The target is a cupin domain protein from Betaproteobacteria.

Target sequence: MTRDEFLAALASEGFKEIVTVTREPNQSLDTHAHPFEAKALILAGELSIRAGEAEQRYQPGDVFHLPANESHAERYGPAGVTYLVGRK

Starting antibody Fv, numbered sequentially along each chain: VH: QVQLVQSGAEVKKPGSSVKVSCKASGYNINSGSISWVRQAPGQGLEYLGIIYLIADIANYNEKFKGRVTITADKSTSTAYMELSSLRSEDTAVYYCARGPPDDLSPFGGLDVWGQGTMVTVSS VL: DVVMTQSPLSLPVTLGQPASISCRSSQSLRFDAGTSLLYWFQQRPGQSPRRLIYEASKRDSGVPDRFSGSGSGTDFTLKISRVEAEDVGVYYCMQGLQNPATFGQGTKLEIK

This is the structural model for those sequences.
Amino acid sequence: MTRDEFLAALASEGFKEIVTVTREPNQSLDTHAHPFEAKALILAGELSIRAGEAEQRYQPGDVFHLPANESHAERYGPAGVTYLVGRK
Amino acid sequence: QVQLVQSGAEVKKPGSSVKVSCKASGYNINSGSISWVRQAPGQGLEYLGIIYLIADIANYNEKFKGRVTITADKSTSTAYMELSSLRSEDTAVYYCARGPPDDLSPFGGLDVWGQGTMVTVSS
Amino acid sequence: DVVMTQSPLSLPVTLGQPASISCRSSQSLRFDAGTSLLYWFQQRPGQSPRRLIYEASKRDSGVPDRFSGSGSGTDFTLKISRVEAEDVGVYYCMQGLQNPATFGQGTKLEIK
């Protein structure tokens, strides 16, 4: 998915705020949750998300979607990760 | 040809607000982004934030969070930057700059710049 | 914030001689294996900035080929093979990878 396609999708789904997130190489974030829905496009690097027993790996051009209050853990690749995320 | 034309110079008192406009022409405004950058007299460049016109979604430099608002009106091909609670240190030239849609940077590639708008804050 | 450090800050040059400007970032600007999000801008006296180089080494249309960019990761260089009178101004590097985008302090190029 291109950045323009992603931004158009966010607009059609009612997302009003975007944030750019950059994470350091080979770091991780333990299980947590947040009170907002998040939809993000990977711009660079890699991100793995584990929710429950499922783990998904995301590369540039991939989109991830986390419902509000869903517990998950994050792991970043050897080049870190940069992603553009919509929140609502 | 791509152009960004900004509104004229402004003189403001401390505590007031200023709203600078940036009218785009020569390209599809639903594509790409508009960023705002300022330059205090004799100083370097400072990034304020960006708006993605297709989505009407903005992202800000945290230094200015709560004081800067970036918006756009697609019907007039115009982006706006409003800075509130002005102080003397906000005296600067304010530039808008385009991020083309195929630039890899999430902060815009700044390939075309407006002429700048001088904002002077003095008592 | 990613700190962008330019060197030198003042660069007096004789017409027709080469010039070189260094830009170093406090963090890697590598977007992918072959791309770094490093930009170079020129600001002539009394004018708006003009983009010269994007993705560290790619020259914009209409920019003379005497300008070239190089580097990757954290260390970058802008070179002018033969300085001309119209090259007078301030040169800025910018990183476009991490929030917020940040600029170097600027390098003032002057003719001796």
């Amino acid at each position: 998915m291109t950045r323009d396609e992603f931004l158009a999708a966010l607009a059609s789904e009612g997302f009003k705020e975007i944030v750019t997130v950059t994470r350091e190489p080979n770091q991780s974030l333990d299980t947590h949750a947040h009170p907002f829905e998040a939809k993000a496009l990977i711009l660079a690097g890699e991100l793995s998300i584990r929710a429950g027993e499922a783990e998904q790996r995301y590369q540039p051009g991939d989109v991830f979607h986390l419902p509000a209050n869903e517990s998950h853990a994050e792991r970043y690749g050897p080049a870190g990760v940069t992603y553009l995320v919509g929140r609502k | 040809q791509v152009q960004l034309v900004q509104s004229g110079a402004e003189v403001k008192k401390p505590g007031s607000s200023v709203k600078v406009s940036c009218k785009a022409s020569g390209y599809n405004i639903n594509s790409g982004s508009i960023s705002w950058v300022r330059q205090a007299p004799g100083q370097g460049l400072e990034y304020l934030g960006i708006i993605y016109l297709i989505a009407d979604i903005a992202n800000y430099n945290e230094k200015f969070k709560g004081r800067v608002t970036i918006t756009a009106d697609k019907s007039t091909s115009t982006a706006y930057m409003e800075l509130s609670s002005l102080r003397s240190e906000d005296t600067a030239v304010y530039y808008c700059a385009r991020g083309p849609p195929d630039d890899l940077s999430p902060f815009g590639g700044l390939d075309v710049w407006g002429q700048g708008t001088m904002v002077t804050v003095s008592s | 914030d990613v700190v962008m450090t330019q060197s030198p800050l003042s660069l007096p040059v004789t017409l027709g001689q080469p010039a070189s400007i260094s830009c170093r970032s406090s963090q890697s600007l590598r977007f992918d294996a072959g791309t770094s999000l490093l930009y170079w801008f020129q600001q002539r006296p009394g004018q708006s900035p003009r983009r010269l180089i994007y993705e560290a080494s790619k020259r914009d249309s209409g920019v003379p080929d005497r300008f070239s960019g190089s580097g990757s990761g954290t260390d970058f260089t802008l070179k002018i093979s033969r300085v001309e009178a119209e090259d007078v101004g301030v040169y800025y590097c910018m990183q476009g990878l991490q929030n917020p985008a940040t600029f170097g302090q600027g390098t003032k190029l002057e003719i001796k």

All structures and binding changes here were predicted by computation, and none was confirmed by measurement.

The first design, H:Ala55→Ile/H:Pro101→Asn, was expected to weaken binding. (H: and L: mark the antibody's heavy and light chains, and target residues have no prefix.) H:Ala55 in CDR-H2 had rested against the target's helical Leu7, while H:Pro101 in CDR-H3 had grazed Arg3 and Asp4. The variant gave no reliable pose, so crowding by isoleucine and a loop loosened by losing proline were only possibilities. The starting design remained the incumbent.

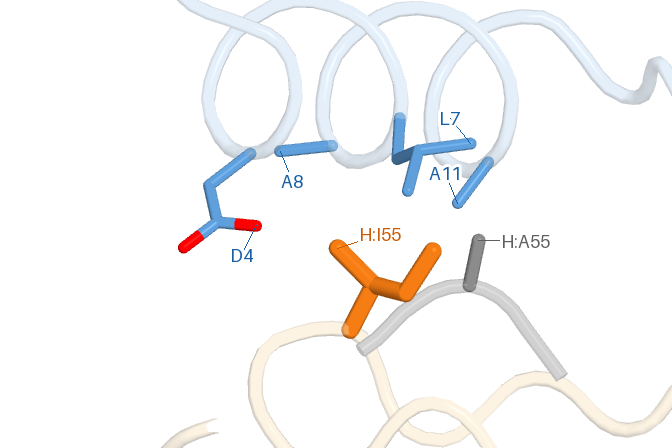
H:Ala55→Ile beside Asp4, Leu7, Ala8 and Ala11, with the old side chain in gray, the new one in orange and target residues in blue. Dashes in these pictures mark polar contacts in a single prediction; the text follows the consensus of the predictions, so the two can differ.

With H:Gly32→Tyr/H:Ile57→Asn, the complex was predicted to form less readily, and its geometry was uncertain. H:Ile57 had lain against Leu10, Glu17 and Ile18, a largely greasy patch that a polar amide would probably suit less well. H:Gly32 in CDR-H1 had only brushed Asp4, but there may have been no room there for a ring.

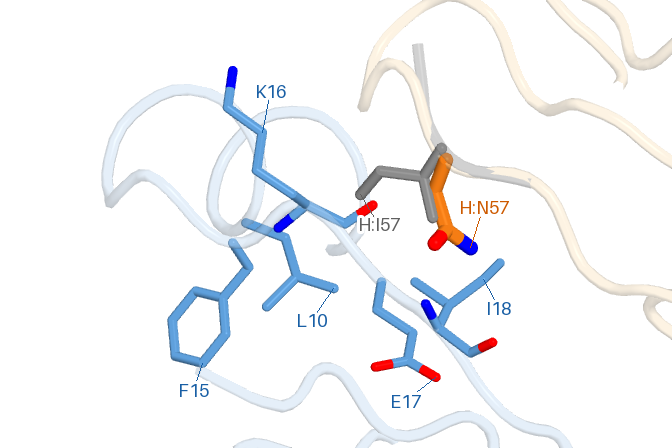
H:Ile57→Asn, overlaid on the earlier design's pose, with Leu10 and Phe15 through Ile18.

L:Gln98→Arg on the binder sent predicted binding up against the incumbent. The glutamine, in CDR-L3, had leaned on Thr22. Arginine kept that contact and added a salt bridge to Glu24 in a target loop, its long stem carrying a positive charge out to the carboxylate. That pairing was the likely source of the gain, and this design became the incumbent.

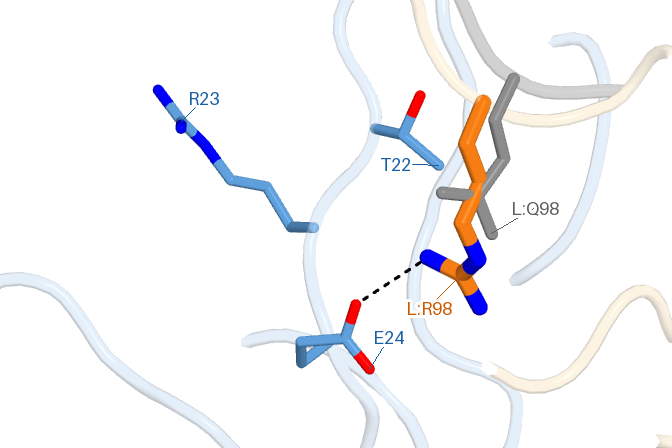
L:Gln98→Arg with the target's Thr22, Arg23 and Glu24.

Against the target, L:Phe31→Ile/L:Leu97→Ser made for a far worse predicted binder. The ring of L:Phe31 in CDR-L1 had covered Leu43 and Ala44, and L:Leu97 in CDR-L3 had met Thr82. Both replacements offered less nonpolar surface, which plausibly cost the light chain its hold, though the variant could not be placed well enough to tell.

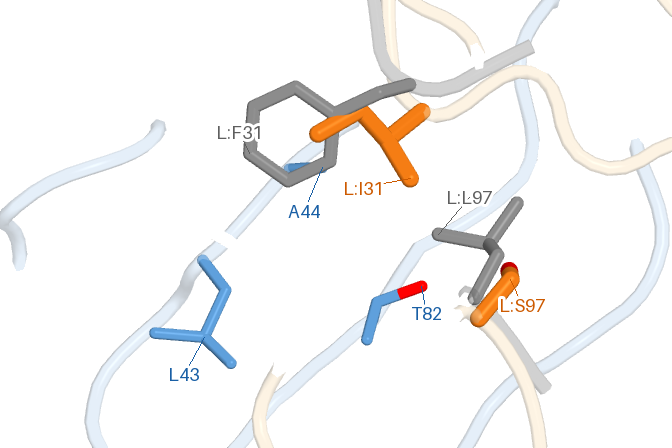
L:Phe31→Ile/L:Leu97→Ser near Leu43, Ala44 and Thr82.

H:Tyr52→Glu/H:Phe107→Tyr was expected to weaken binding sharply. H:Tyr52 in CDR-H2 had pressed against Leu7 and Ile18, and H:Phe107 in CDR-H3 against Thr20. No trustworthy structure emerged. Burying a charge among hydrophobic side chains is costly, which made glutamate the natural suspect, but the extra hydroxyl at H:107 could also have contributed.

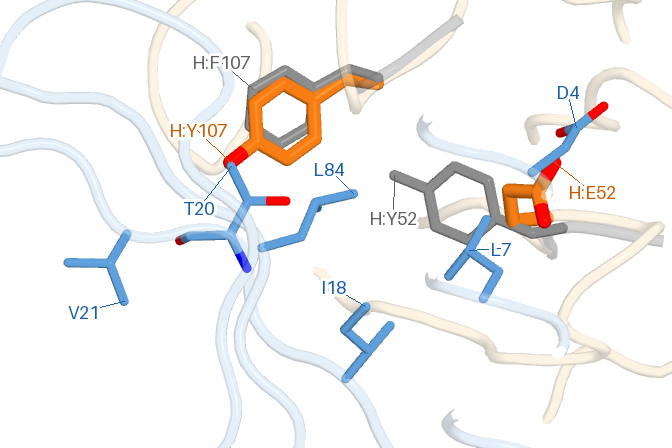
H:Tyr52→Glu/H:Phe107→Tyr, superimposed on the earlier design's pose, with target residues including Leu7, Ile18 and Thr20.

After H:Asn59→Lys/L:Asn99→Asp, the modelled complex formed far less readily and had no dependable arrangement. H:Asn59 in CDR-H2 had nestled against Ile18 and hydrogen-bonded to its backbone, whereas L:Asn99 in CDR-L3 had merely skimmed Val19 and Thr20. A long, charged lysine may have been a poor substitute for an amide beside this strand, although the pair did not separate the two effects.

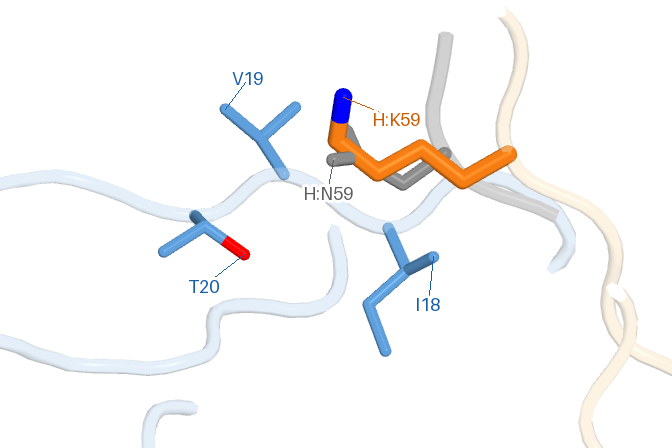
H:Asn59→Lys alongside Ile18, Val19 and Thr20.

H:Asn59→Phe/H:Leu104→Tyr took computed binding far below the incumbent's. A phenylalanine side chain could not replace the asparagine's hydrogen bond to the Ile18 backbone, and it needed more space. H:Leu104 in CDR-H3 had made only glancing contact with Arg3. The change at H:59 thus seemed the likelier cause, but where either ring would sit was unresolved.

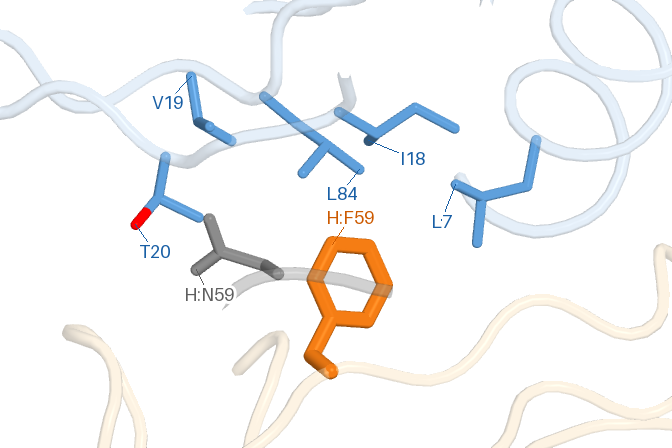
H:Asn59→Phe among Leu7, Ile18, Val19, Thr20 and Leu84.

H:Tyr52→Met/H:Asp103→Tyr made for a much poorer binder in the prediction, with no convincing fit to the target. Methionine was hydrophobic enough for Leu7 and Ile18, but may have lacked the broad, rigid face that tyrosine had offered them. H:Asp103 in CDR-H3 had hydrogen-bonded to Arg3 through its own backbone. Tyrosine there removed a negative charge near the arginine and might have reshaped the loop.

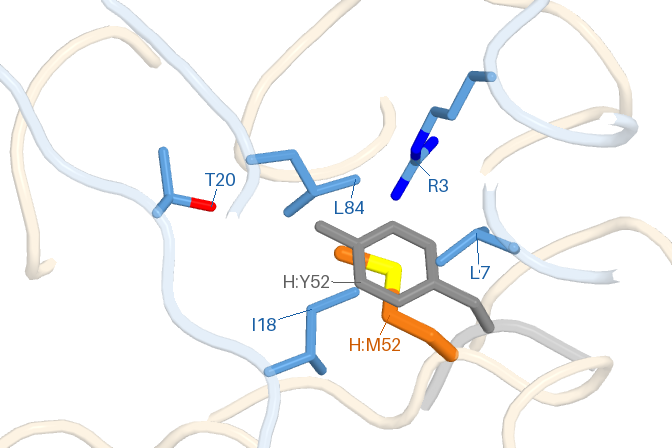
H:Tyr52→Met with Arg3, Leu7, Ile18, Thr20 and Leu84.

H:Pro106→Thr/L:Asn99→Asp was expected to improve binding greatly. The CDR-H3 proline had sat against Thr20 and Leu43. Threonine instead hydrogen-bonded to Thr20 and tucked against Leu84, its hydroxyl and methyl groups suiting a partly polar, partly greasy surface. L:Asp99 stayed at the fringe of Val19 and Thr20, as the asparagine had. The contacts pointed toward threonine, though neither mutation was tested alone. Both entered the new incumbent, and the aspartate's presence here suggested that lysine had been the trouble in its earlier pairing.

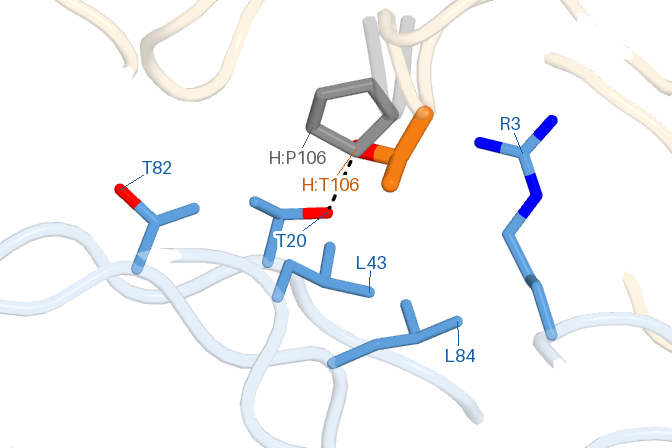
H:Pro106→Thr with Arg3, Thr20, Leu43, Thr82 and Leu84.

Upon H:Pro101→Ala/L:Asp32→Thr, the complex was predicted to form about as readily as before. In the incumbent, the backbone of H:Pro101 hydrogen-bonded to Arg3, and alanine preserved that bond, which apparently did not require the ring. In CDR-L1, threonine just reached Ala44, where aspartate had made no lasting contact. Neither mutation was carried forward.

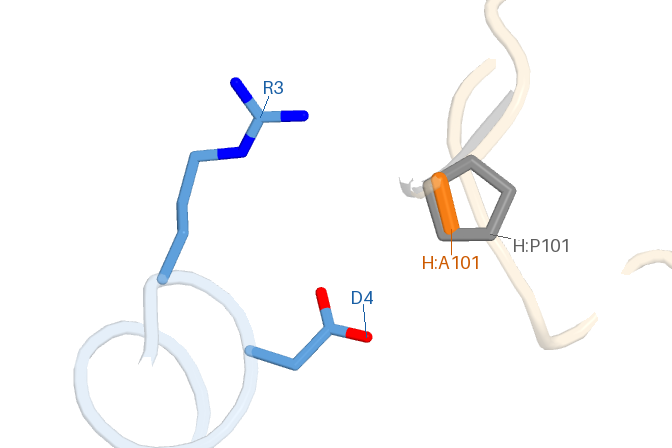
H:Pro101→Ala next to Arg3 and Asp4.

H:Ser105→Tyr on the binder drove predicted binding steeply down from the incumbent. This CDR-H3 serine had scarcely met Arg3, so its contacts did not explain the loss, and the variant yielded no credible pose. Perhaps the loop needed a small residue here to keep its shape or approach the target.

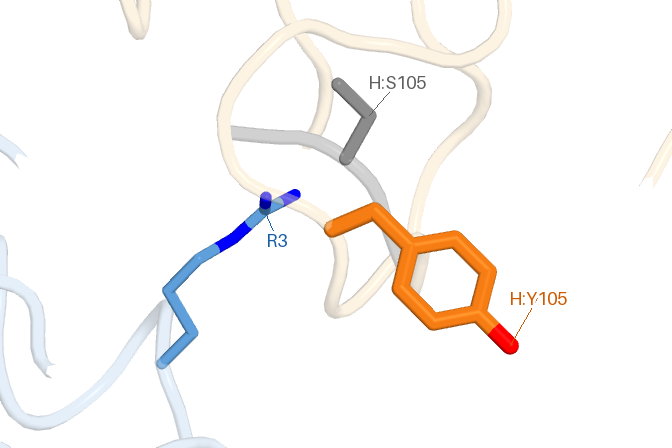
H:Ser105→Tyr beside Arg3.

Against the target, H:Leu104→Gln/L:Asp99→Ser made for a worse computed binder. Glutamine brushed Arg3 just as leucine had, while serine kept a faint contact with Thr20 and lost the one with Val19. Elsewhere, H:Asn59 traded its hydrogen bond to the Ile18 backbone for one to Thr20. These small changes gave no clear reason for the decline.

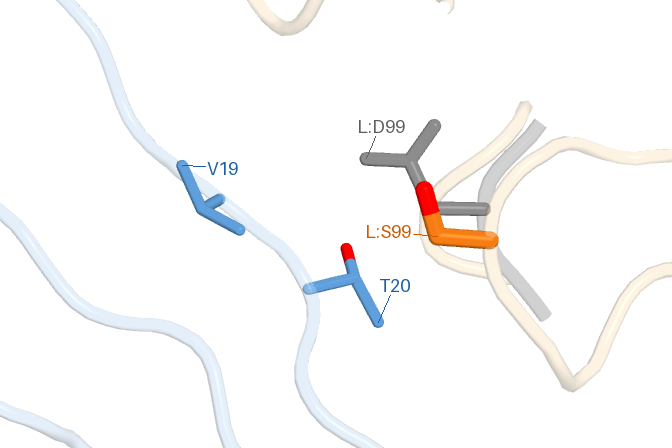
L:Asp99→Ser with Val19 and Thr20.

L:Leu97→Asn/L:Asp99→Leu was expected to weaken binding severely. In the incumbent, L:Leu97 lay against Thr22. The asparagine instead made a backbone hydrogen bond to Thr20, L:Leu99 found no consistent partner, and the antibody shifted on the target. L:Phe31 gained packing and a backbone hydrogen bond with Thr82, but H:Ile54 came away from Leu7, H:Ile57 from Glu17 and H:Phe107 from Thr20. The heavy chain's losses appeared to outweigh the light chain's gains.

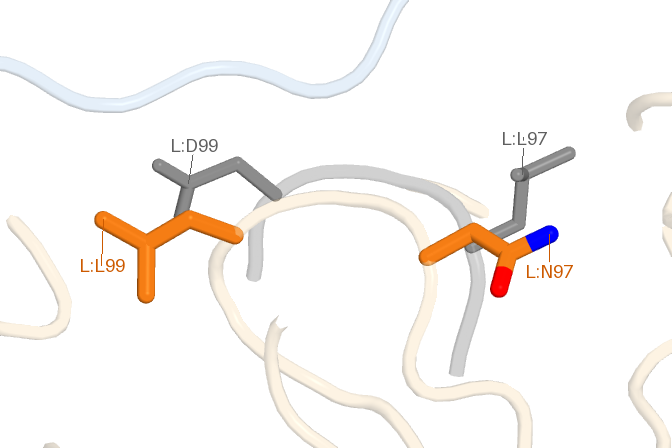
L:Leu97→Asn/L:Asp99→Leu, with the earlier binder overlaid on the variant's pose and no target residues drawn.

With H:Asn59→Gln/L:Leu97→Val, the modelled complex formed more readily. Glutamine kept the amide but extended it by a carbon. It gave up the hydrogen bond to the Ile18 backbone, lay along Ile18 and Val19, and hydrogen-bonded to both the backbone and side chain of Thr20. At L:97, leucine's packing against Thr22 gave way to a hydrogen bond from valine's backbone to the same residue. H:Ile57 also picked up Ala11. A closer fit along the strand plausibly explained the gain, and the two mutations passed together into the new incumbent.

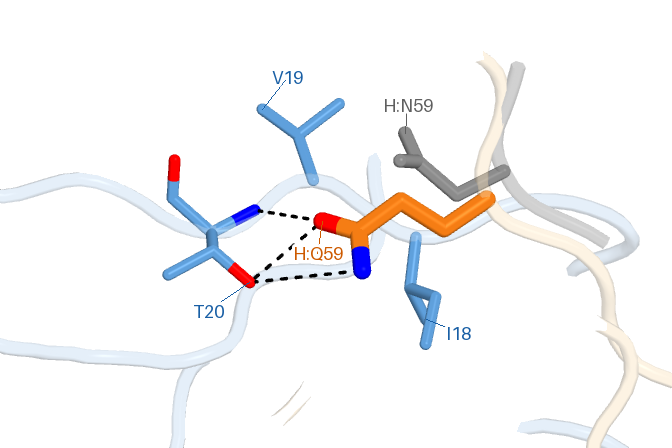
H:Asn59→Gln alongside Ile18, Val19 and Thr20.

H:Ile54→Trp left predicted binding far below the incumbent's. The CDR-H2 isoleucine had rested on Asp4 in the target's helix. Tryptophan's much larger ring system may have been too bulky for that spot, though no reliable structure was available to show a clash.

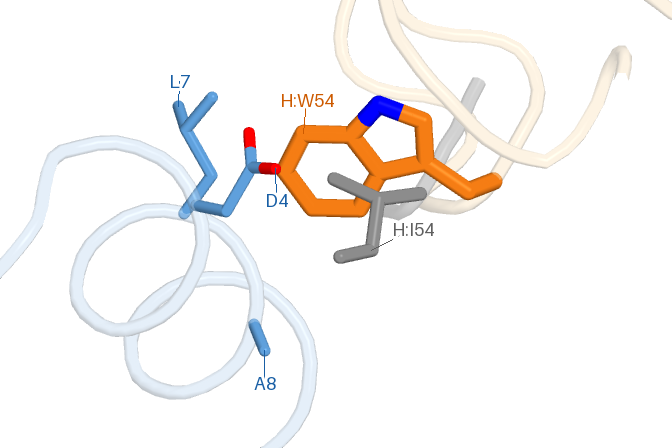
H:Ile54→Trp, overlaid on the earlier design's pose, with Asp4, Leu7 and Ala8.

The best design overall therefore carried H:Asn59→Gln/H:Pro106→Thr/L:Leu97→Val/L:Gln98→Arg/L:Asn99→Asp. It was predicted to bind far better than the start, and its interface was modelled with confidence.

Final sequence: VH: QVQLVQSGAEVKKPGSSVKVSCKASGYNINSGSISWVRQAPGQGLEYLGIIYLIADIAQYNEKFKGRVTITADKSTSTAYMELSSLRSEDTAVYYCARGPPDDLSTFGGLDVWGQGTMVTVSS VL: DVVMTQSPLSLPVTLGQPASISCRSSQSLRFDAGTSLLYWFQQRPGQSPRRLIYEASKRDSGVPDRFSGSGSGTDFTLKISRVEAEDVGVYYCMQGVRDPATFGQGTKLEIK

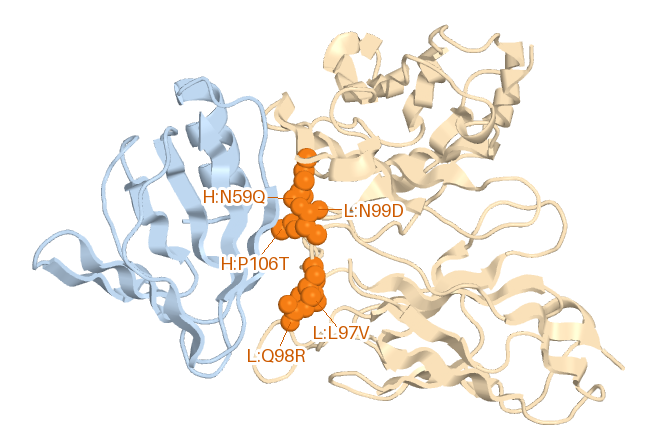
The whole final complex, with the target in pale blue, the binder in pale orange and side chains that differ from the start as orange spheres.

The predictions favored a binder that covered the target's hydrophobic patches and matched the polar groups along its strand. H:Tyr52, H:Ala55 and H:Ile57 together covered Leu7, Leu10, Ala11 and Ile18, while L:Phe31 lay over Leu43 and Ala44, and H:Phe107 over Thr20. Around Thr20, the preferred designs had neutral hydrogen-bonding side chains, glutamine at H:59 and threonine at H:106, which arrived with valine at L:97 and aspartate at L:99, respectively. The clearest individual preference was for arginine at L:98, within reach of Glu24. Backbone hydrogen bonds completed the interface, from H:Ala58 to Lys16 and Ile18, from H:Pro101 and H:Asp103 to Arg3, and from L:Val97 to Thr22.

The predictions argued most directly against large aromatics at H:54 and H:105, each very costly on its own. With less certainty, because the mutations came in pairs, they also disfavored losing the rings at H:52 and L:31, putting polar residues at H:57 or L:97, enlarging H:55, replacing the amide at H:59 with lysine or phenylalanine, and exchanging L:Asp99 for serine or leucine.